The most distinctive residue of this site is a histidine on an exposed strand, with an isoleucine and a tyrosine as its neighbours along the same face. Around it lie a leucine-rich patch and several arginines, so the surface offers grease, aromatic rings and positive charge close together. It belongs to the FixG C-terminal immunoglobulin-like domain-containing protein from an unclassified Hoeflea.

Target sequence: MNYLTIDNTGANTAEIEIQTGDSTVQHYINPEKSYETGQGYLFTLRSAEGGDLTVDISNTSEQLIHHVYIASASVTRRQRALMPGQRRTVRINGDDRFVLLPVGSREE

The binder is a nanobody, a single antibody domain that usually reaches its target through three loops, CDR1, CDR2 and CDR3.

Starting binder sequence: EVQLVESGGGLVQPGGSLRLSCTTSTSLSRLFYVGWYRQAPGKQRELVASIFSGGVTDYADSMKGRFTISRDNARNTVFLEMNNLTTEDTAVYYCNAHDLYSDDEDDGYWGQGTQVTVSS

A model of the two together, with the target as the first chain:
Amino acid sequence: MNYLTIDNTGANTAEIEIQTGDSTVQHYINPEKSYETGQGYLFTLRSAEGGDLTVDISNTSEQLIHHVYIASASVTRRQRALMPGQRRTVRINGDDRFVLLPVGSREE
Amino acid sequence: EVQLVESGGGLVQPGGSLRLSCTTSTSLSRLFYVGWYRQAPGKQRELVASIFSGGVTDYADSMKGRFTISRDNARNTVFLEMNNLTTEDTAVYYCNAHDLYSDDEDDGYWGQGTQVTVSS
């Protein structure tokens, strides 16, 4: 099941880090390339070499809500969640990390 | 409203160790994120370490290997263990948390801080 699709539409290489239970994997997304993720507990997107990023991020799941944060050097700030089927253009400063935490439908 | 109380700060010699605590007024299961930040005089606040729901941790590059974040869900407490301290670690340390059930854009909840002073 795909969780996210990430289209790198900017000029700089992005790195996505995926926590998958007992392991962490990293993948580079070059300009004009896309990456489709599988299952993960946490997704962290950042600039591979410090240049600013422009990416289109799509929540390609049918049911998962991605809680979204921008982690800068001085603060982690909650952003609007990315709901199933939603797509968002994100600009990421070379020093920032864009963090996505997938959860199922909101249940207690 | 979530309240956070930091404790465990104090004076320590270079090379020493210290363990900070952040006690929350709610169950940690309601918090998807708890992070430690620090601010030295005249400096910008900076991230030290974070722990997300499910136990995933993240560290600032300069802190890797020296600092460890952990949690005790039964005591609603998140810890920061700091080893091999230097004078550059002197700062007020703040705990920050985000509520799992909020959909609003926000900076989360902050404690009032605990002072760590490293001096010979």

Numbering runs sequentially along each chain as shown, not by an antibody scheme. In the target, the histidine is H67, flanked by I65 and Y69; the leucines are L42 and L101, and the arginines include R78, R97 and R106. Every structure and every verdict on binding here is computed; nothing has been measured. Each round changes the best sequence so far, called the parent sequence.

Round 1: E105P

The edit is E to P at position 105, in the binder's CDR3. The starting sequence has no reliably predicted placement on the target, so what E105 touches is unknown.

E105P is likely, relative to the starting sequence, beneficial for binding the target, and it is carried forward. P105 itself shows no lasting contact with the target, so contacts do not explain the gain. Proline is stiffer than glutamate, and a steadier loop is one possible reason.

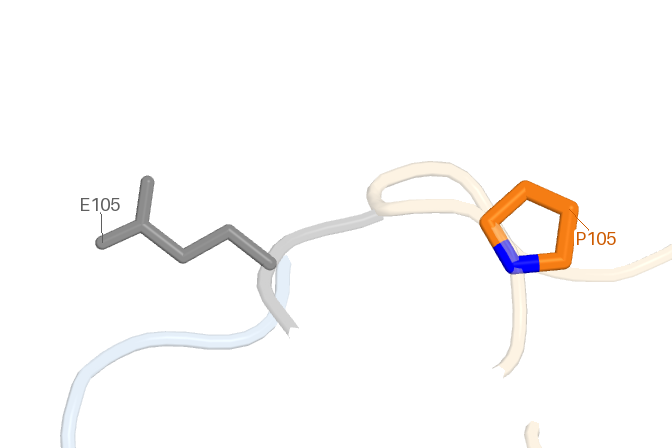
Close-up of E105P, with the old binder laid onto the new pose, the old side chain in gray and the new one in orange; no target residue is close enough to be drawn. These views use one predicted model apiece and draw its polar contacts as dashes; the discussion ignores those that don't recur across predictions.

Round 2: S53I

The edit is S to I at position 53, in CDR2. In the parent sequence, S53 only grazes the target's L101.

What S53I is predicted to produce, where the target is concerned, is essentially unaltered binding, and the parent sequence stays as it was. I53 now rests firmly against L101, a natural match of two greasy side chains. Elsewhere, the binder's L100 loses its contact with the target's H67. The gain and the loss may roughly cancel.

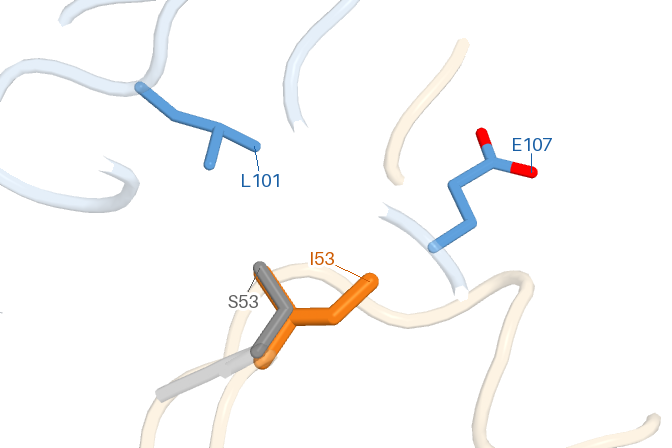
Close-up of S53I, with the target's L101 and E107 drawn.

Round 3: F52I

The edit is F to I at position 52, in CDR2. F52 lies against the target's L42 and V99, placing an aromatic ring on an aliphatic patch.

F52I probably impairs binding, and the parent sequence is kept. The variant has no dependable predicted placement, so its new contacts cannot be read. Isoleucine is also hydrophobic, but it is smaller and has no ring; the likely inference is that it covers this patch less fully.

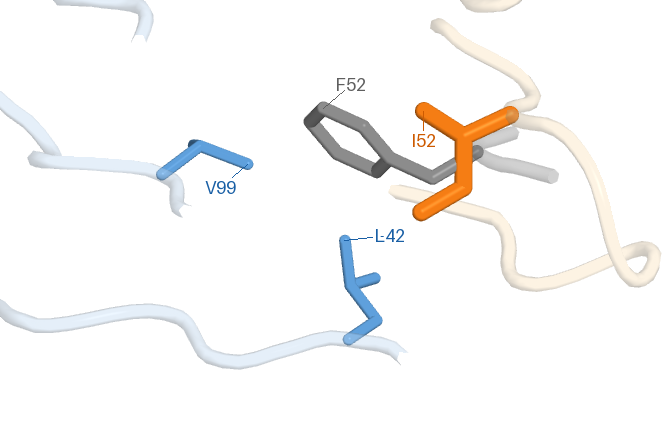
Close-up of F52I, with the target's L42 and V99 drawn.

Round 4: S29I and G54E

Two edits come together: S to I at position 29, in CDR1, and G to E at position 54, in CDR2. S29 has no lasting contact with the target, while G54 only brushes the target's Q19.

The pair is likely, relative to the parent sequence, strongly detrimental to binding the target, and neither edit is kept. No trustworthy placement is predicted for the variant. The lost contacts are too slight to account for so large a drop, and the round cannot say which edit is responsible.

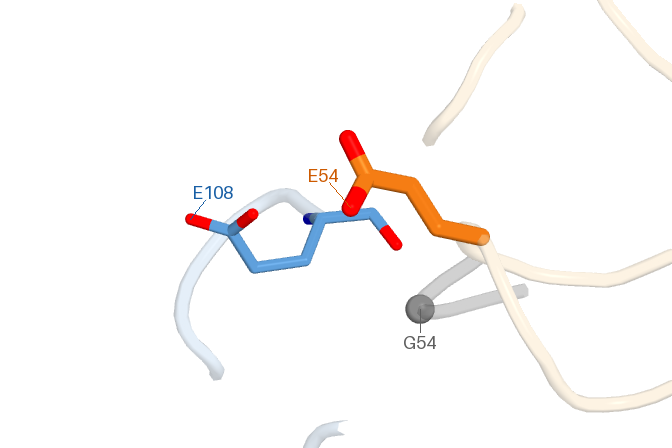
Close-up of G54E, with the variant laid onto the earlier design's pose and the target's E108 drawn.

Round 5: G54K

The edit is G to K at position 54, so a long, positively charged side chain replaces the glycine that brushes Q19.

What G54K is predicted to produce, where the target is concerned, is much the same binding, and the parent sequence does not change. The binder shifts on the surface. K54 lightly touches the target's Y41, and L100 gives up its contact with H67. Lysine gains little here, probably because its charge finds no clear partner among the predicted contacts.

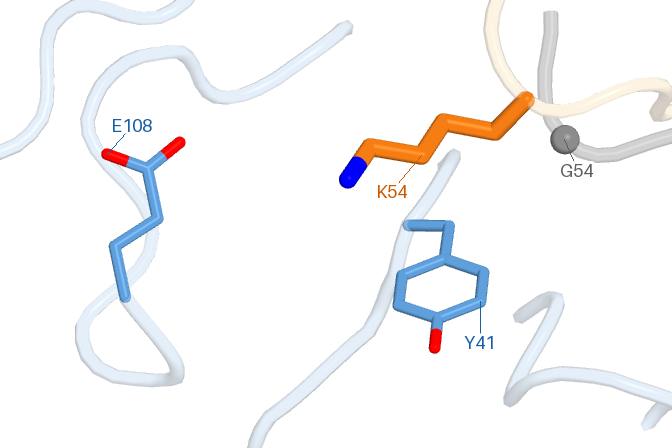
Close-up of G54K, with the target's Y41 and E108 drawn.

Round 6: Y33F

The edit is Y to F at position 33, in CDR1. Y33 both rests against the target's T76 and hydrogen-bonds to it.

Y33F probably impairs binding, so Y33 remains. The variant has no reliable predicted placement. Since phenylalanine keeps the ring and lacks only the hydroxyl, the likely loss is the polar partnership with T76.

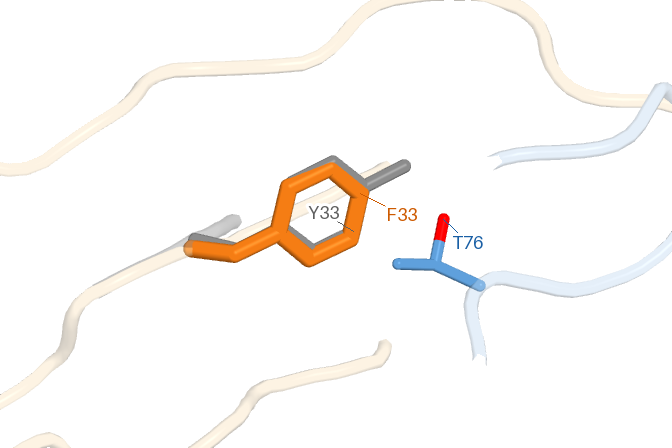
Close-up of Y33F, with the target's T76 drawn.

Round 7: F32Y and S102G

The two edits are F to Y at position 32, in CDR1, and S to G at position 102, in CDR3. F32 lies across the target's L42, Y69, V99 and L101; S102 just reaches R78.

Together they are likely, relative to the parent sequence, neutral for binding the target, and neither is carried forward. The binder shifts. Y32 now rests against H66, V68 and L101 and hydrogen-bonds to the backbone of H67, while G102 lightly meets R77. Y33 moves from T76 to V75, and Y37, a framework residue, trades its hydrogen bond to T76 for one to the backbone of V75. The result looks like one set of contacts exchanged for another, and the pair hides any separate effects.

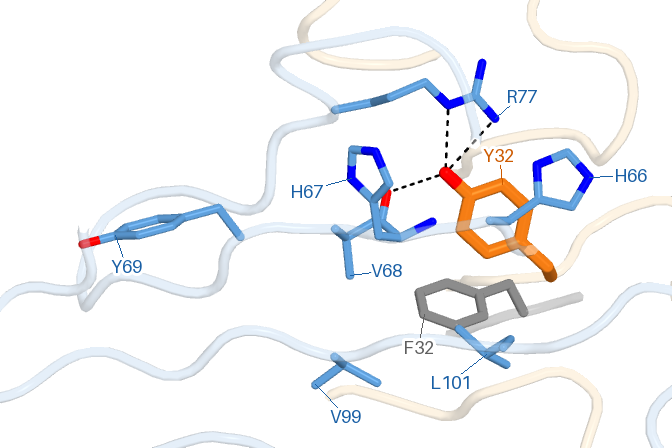
Close-up of F32Y, with the target's H66, H67, V68, Y69, R77, V99 and L101 drawn.

Round 8: D99N

The edit is D to N at position 99, in CDR3. The backbone of D99 hydrogen-bonds to the target's R78; its side chain has no listed contact.

What D99N is predicted to produce, where the target is concerned, is much weaker binding, and D99 stays. The variant's placement is not predicted with confidence. Asparagine is close in size but uncharged, so the likely inference is that a negative charge matters near this arginine-rich stretch, even without a direct side-chain contact.

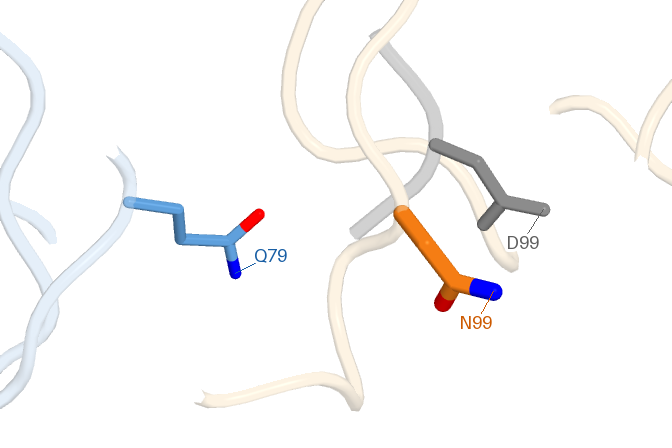
Close-up of D99N, with the target's Q79 drawn.

Round 9: F32Y and L100K

The edits are F to Y at position 32 and L to K at position 100, in CDR3. F32 still spans L42, Y69, V99 and L101, and L100 rests against H67 and L101.

The pair probably impairs binding, and the parent sequence is retained. There is no dependable placement to inspect. F32Y is also part of the neutral pair in round 7, which draws suspicion to L100K, where a charged side chain replaces a greasy one. That remains a suspicion, as L100K is not tried alone.

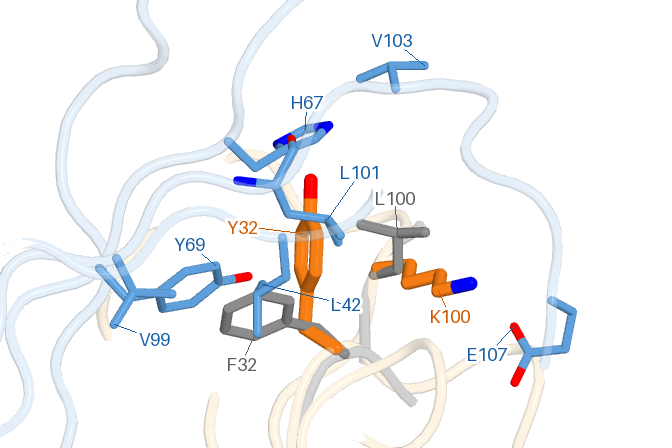
Close-up of F32Y and L100K, with the variant laid onto the earlier design's pose and the target's L42, H67, Y69, V99, L101, V103 and E107 drawn.

Round 10: H98W

The edit is H to W at position 98, in CDR3. H98 lies against the target's Y69 and T76, and its side chain hydrogen-bonds to the backbone of T76.

H98W is likely, relative to the parent sequence, strongly detrimental to binding the target, and H98 is kept. No reliable placement is predicted for W98. Tryptophan is aromatic too, but bulkier, so it may not fit the space that histidine fills.

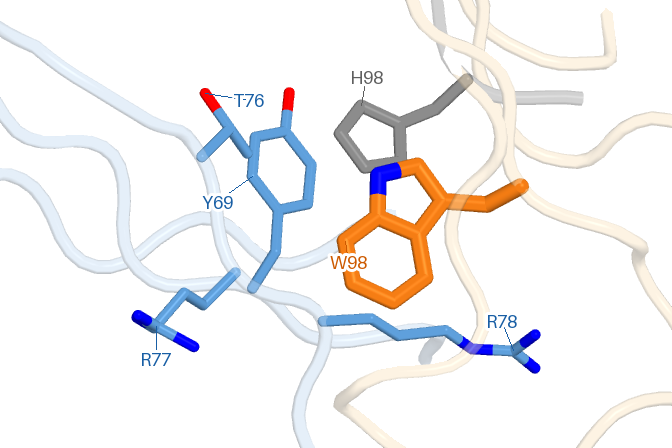
Close-up of H98W, with the target's Y69, T76, R77 and R78 drawn.

Round 11: H98S and D106Y

The edits are H to S at position 98 and D to Y at position 106, both in CDR3. H98 has the contacts just described, and D106 shares a backbone-to-backbone hydrogen bond with the target's R78.

What the pair is predicted to produce, where the target is concerned, is much weaker binding, and both original residues stay. The variant again lacks a dependable placement. Serine removes the ring that rests on Y69, and tyrosine removes a negative charge near arginines; either could contribute, and the round does not separate them.

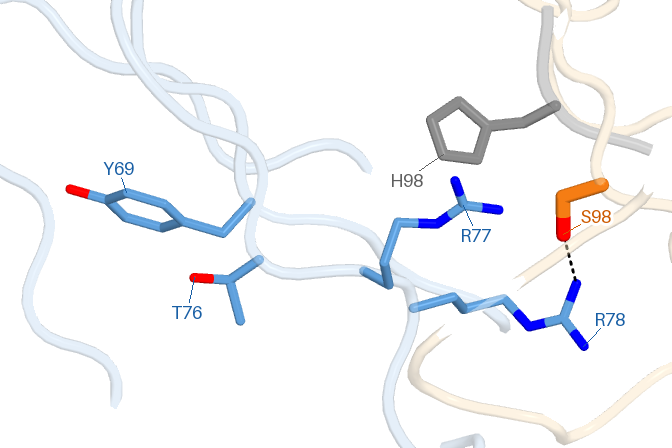
Close-up of H98S, with the target's Y69, T76, R77 and R78 drawn.

Round 12: F52R

The edit is F to R at position 52, where F52 covers L42 and V99.

F52R probably impairs binding severely, and F52 remains. The predicted placement is not reliable. Arginine puts a positive charge where the target offers greasy side chains, a likely mismatch that fits with the poorer result for isoleucine at the same position.

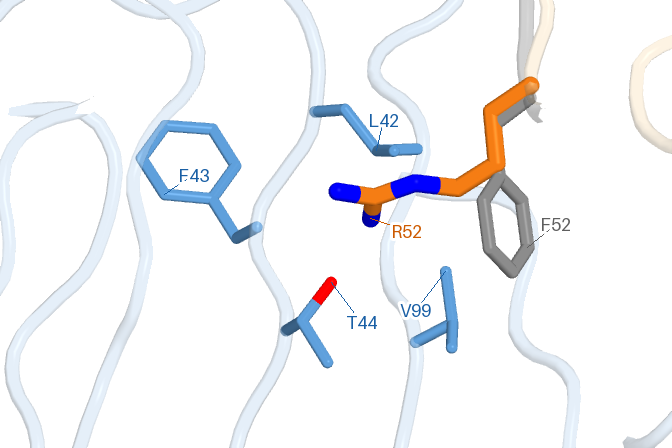
Close-up of F52R, with the variant laid onto the earlier design's pose and the target's L42, F43, T44 and V99 drawn.

Round 13: F32D

The edit is F to D at position 32. F32 lies on L42, Y69, V99 and L101, so the edit exchanges a broad hydrophobic ring for a small acid.

F32D is likely, relative to the parent sequence, beneficial for binding the target, and it is carried forward. D32 hydrogen-bonds to H67 and Y69, rests against H67, Y69 and L101, and forms a salt bridge with R78. F52 also gains contact with Y69, while H98 loses its contact with T76. The likely reason is that the acid's charge pairs with R78, which a neutral side chain cannot do.

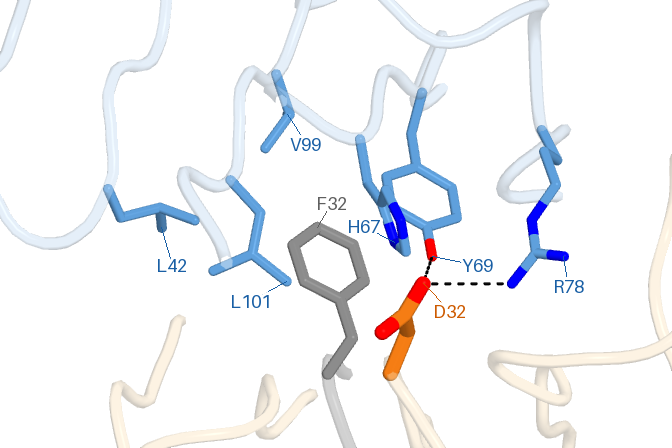
Close-up of F32D, with the target's L42, H67, Y69, R78, V99 and L101 drawn.

Round 14: S53R and G54P

The edits are S to R at position 53 and G to P at position 54, neighbours in CDR2. S53 only skims L101, and G54 only skims R106.

What the pair is predicted to produce, where the target is concerned, is much tighter binding, and both edits are carried forward. The side chain of R53 hydrogen-bonds to the backbone of P102, and P54 rests against Y41, L42 and L101. The binder shifts: Y33 reaches Y69 but loses its hydrogen bond to T76, Y37 gives up contacts with S74 and T76, and the framework residue L47 gains a backbone pairing and contact with S74. Two weak contacts become firmer ones, which probably helps, but the edits' shares cannot be divided.

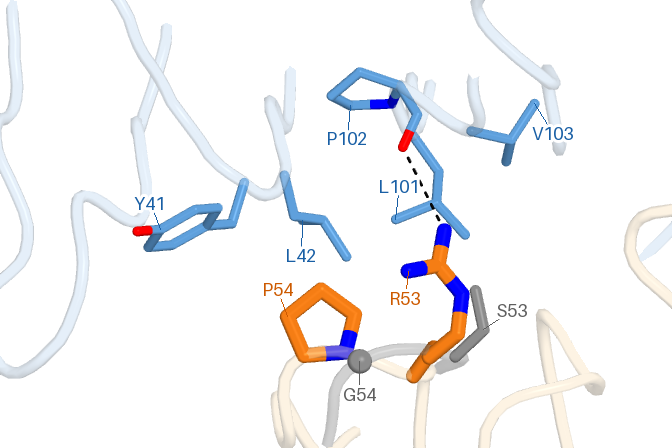
Close-up of S53R and G54P, with the target's Y41, L42, L101, P102 and V103 drawn.

Round 15: D32H and V56Y

The edits are D to H at position 32 and V to Y at position 56, in CDR2. D32 holds H67, Y69, L101 and R78 as in round 13, and V56 rests against Q19 and L42.

The pair probably impairs binding severely, and neither edit is kept. H32 retains H67, Y69 and L101 but loses the salt bridge with R78 and the hydrogen bond to H67. Y56 keeps its neighbours and adds a hydrogen bond to E17. Y33 and Y37 regain hydrogen bonds to T76, while L47 loses S74. The missing charge pair is a plausible cause, though V56Y may contribute.

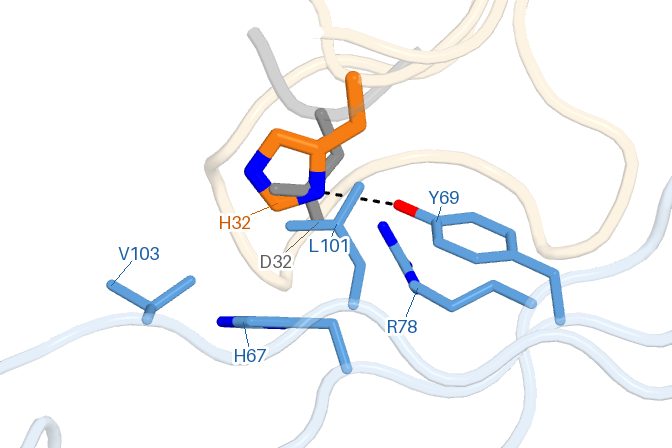
Close-up of D32H, with the target's H67, Y69, R78, L101 and V103 drawn.

Round 16: Y33M and F52Y

The edits are Y to M at position 33 and F to Y at position 52. Y33 lies against Y69 and T76; F52 lies against L42, Y69 and V99.

Together they are likely, relative to the parent sequence, detrimental to binding the target, and both are dropped. M33 has no lasting contact with the target, and Y52 keeps L42 and V99 but loses Y69. L47 loses S74 and P54 loses L42, although Y37 and R45 gain contacts around S74 and T76. Less aromatic contact with Y69 is a likely factor, with the blame unassigned.

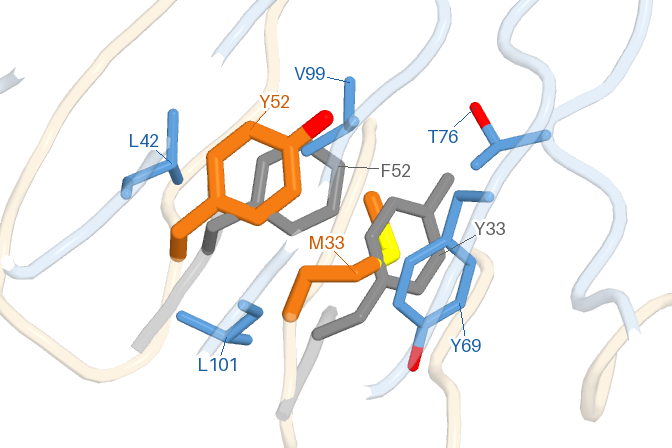
Close-up of Y33M and F52Y, with the target's L42, Y69, T76, V99 and L101 drawn.

Round 17: D103T

The edit is D to T at position 103, in CDR3. D103 hydrogen-bonds to H67, forms a salt bridge with R106, and rests against A81 while pairing with its backbone.

What D103T is predicted to produce, where the target is concerned, is nearly unchanged binding, and the parent sequence stands. T103 keeps both contacts with A81 and adds M83, but loses H67 and R106. F52 gains L101, and the backbone of L100 switches its hydrogen bond from R106 to H67. These gains may offset the lost charge pair.

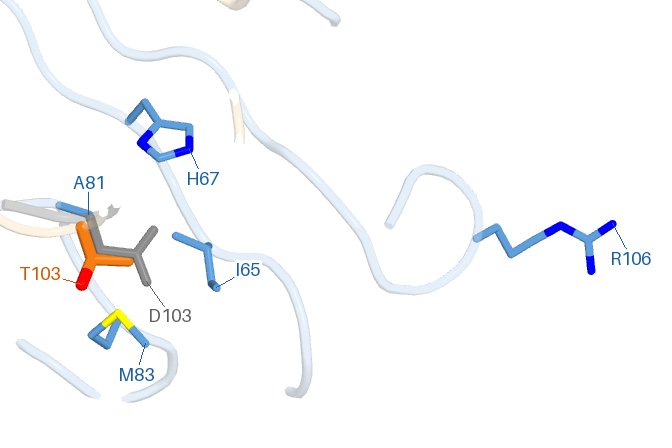
Close-up of D103T, with the target's I65, H67, A81, M83 and R106 drawn.

Round 18: R53I and H98Y

The edits are R to I at position 53 and H to Y at position 98. R53 hydrogen-bonds to the backbone of P102, and H98 rests against Y69 and R78.

The pair probably impairs binding severely, and the parent sequence is kept. I53 turns to L101 and R106 instead of P102, while Y98 still meets Y69 and R78. The binder shifts, and P54 loses L101, L100 loses R106 and D103 loses its backbone pairing with A81. Losing the polar hold on P102 may matter, but the pair leaves the cause open.

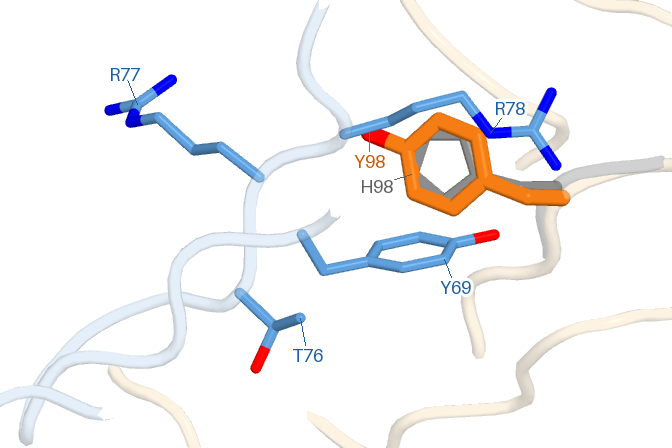
Close-up of H98Y, with the target's Y69, T76, R77 and R78 drawn.

What this target wants from a binder

The best design is the parent sequence from round 14, which carries F32D, S53R, G54P and E105P. It is predicted to bind far better than the starting sequence, with a confidently modelled interface.

Final binder sequence: EVQLVESGGGLVQPGGSLRLSCTTSTSLSRLDYVGWYRQAPGKQRELVASIFRPGVTDYADSMKGRFTISRDNARNTVFLEMNNLTTEDTAVYYCNAHDLYSDDPDDGYWGQGTQVTVSS

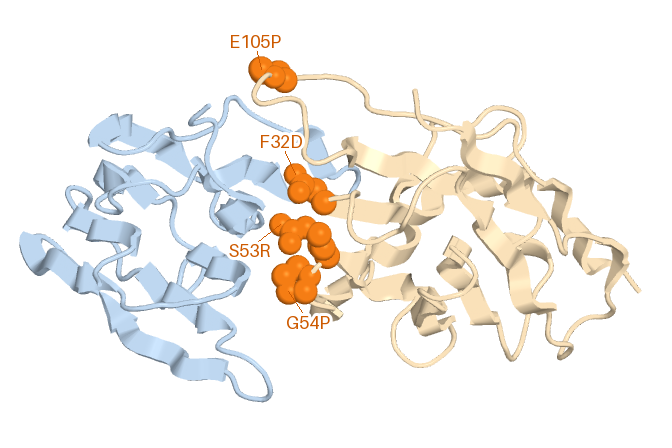
The whole final complex, with the target in pale blue, the binder in pale orange, and the side chains that differ from the start shown as orange spheres.

The predictions favor a binder that matches both the grease and the positive charge of this site. At the centre, position 32 suits an acid that can reach H67, Y69 and R78. Beside it, position 33 favors tyrosine: removing only its hydroxyl is predicted to hurt, and methionine fares poorly in a paired edit. Position 52 favors phenylalanine over L42, Y69 and V99; isoleucine and arginine both lose ground there, and tyrosine does so alongside another edit.

At the edge of CDR2, arginine at 53 and proline at 54 do well as a pair, reaching P102 and the Y41, L42 and L101 patch. Their separate worth is untested. Isoleucine at 53 and lysine at 54 each make little difference when replacing the original residues alone.

In CDR3, histidine at 98 is the safest choice; tryptophan alone is predicted to be costly, and serine and tyrosine fail in pairs. Aspartate at 99 should keep its charge, whereas position 103 tolerates threonine. Proline at 105 is favored, for reasons the contacts leave unclear. D58, which forms a salt bridge with R97, looks useful but is never varied.

What to avoid, on these predictions, is a positive charge over the greasy patch at position 52, the loss of the acid at 99, and extra bulk at 98. Lysine at 100 and the loss of the acid at 106 deserve caution too, though each is seen only in company with another edit.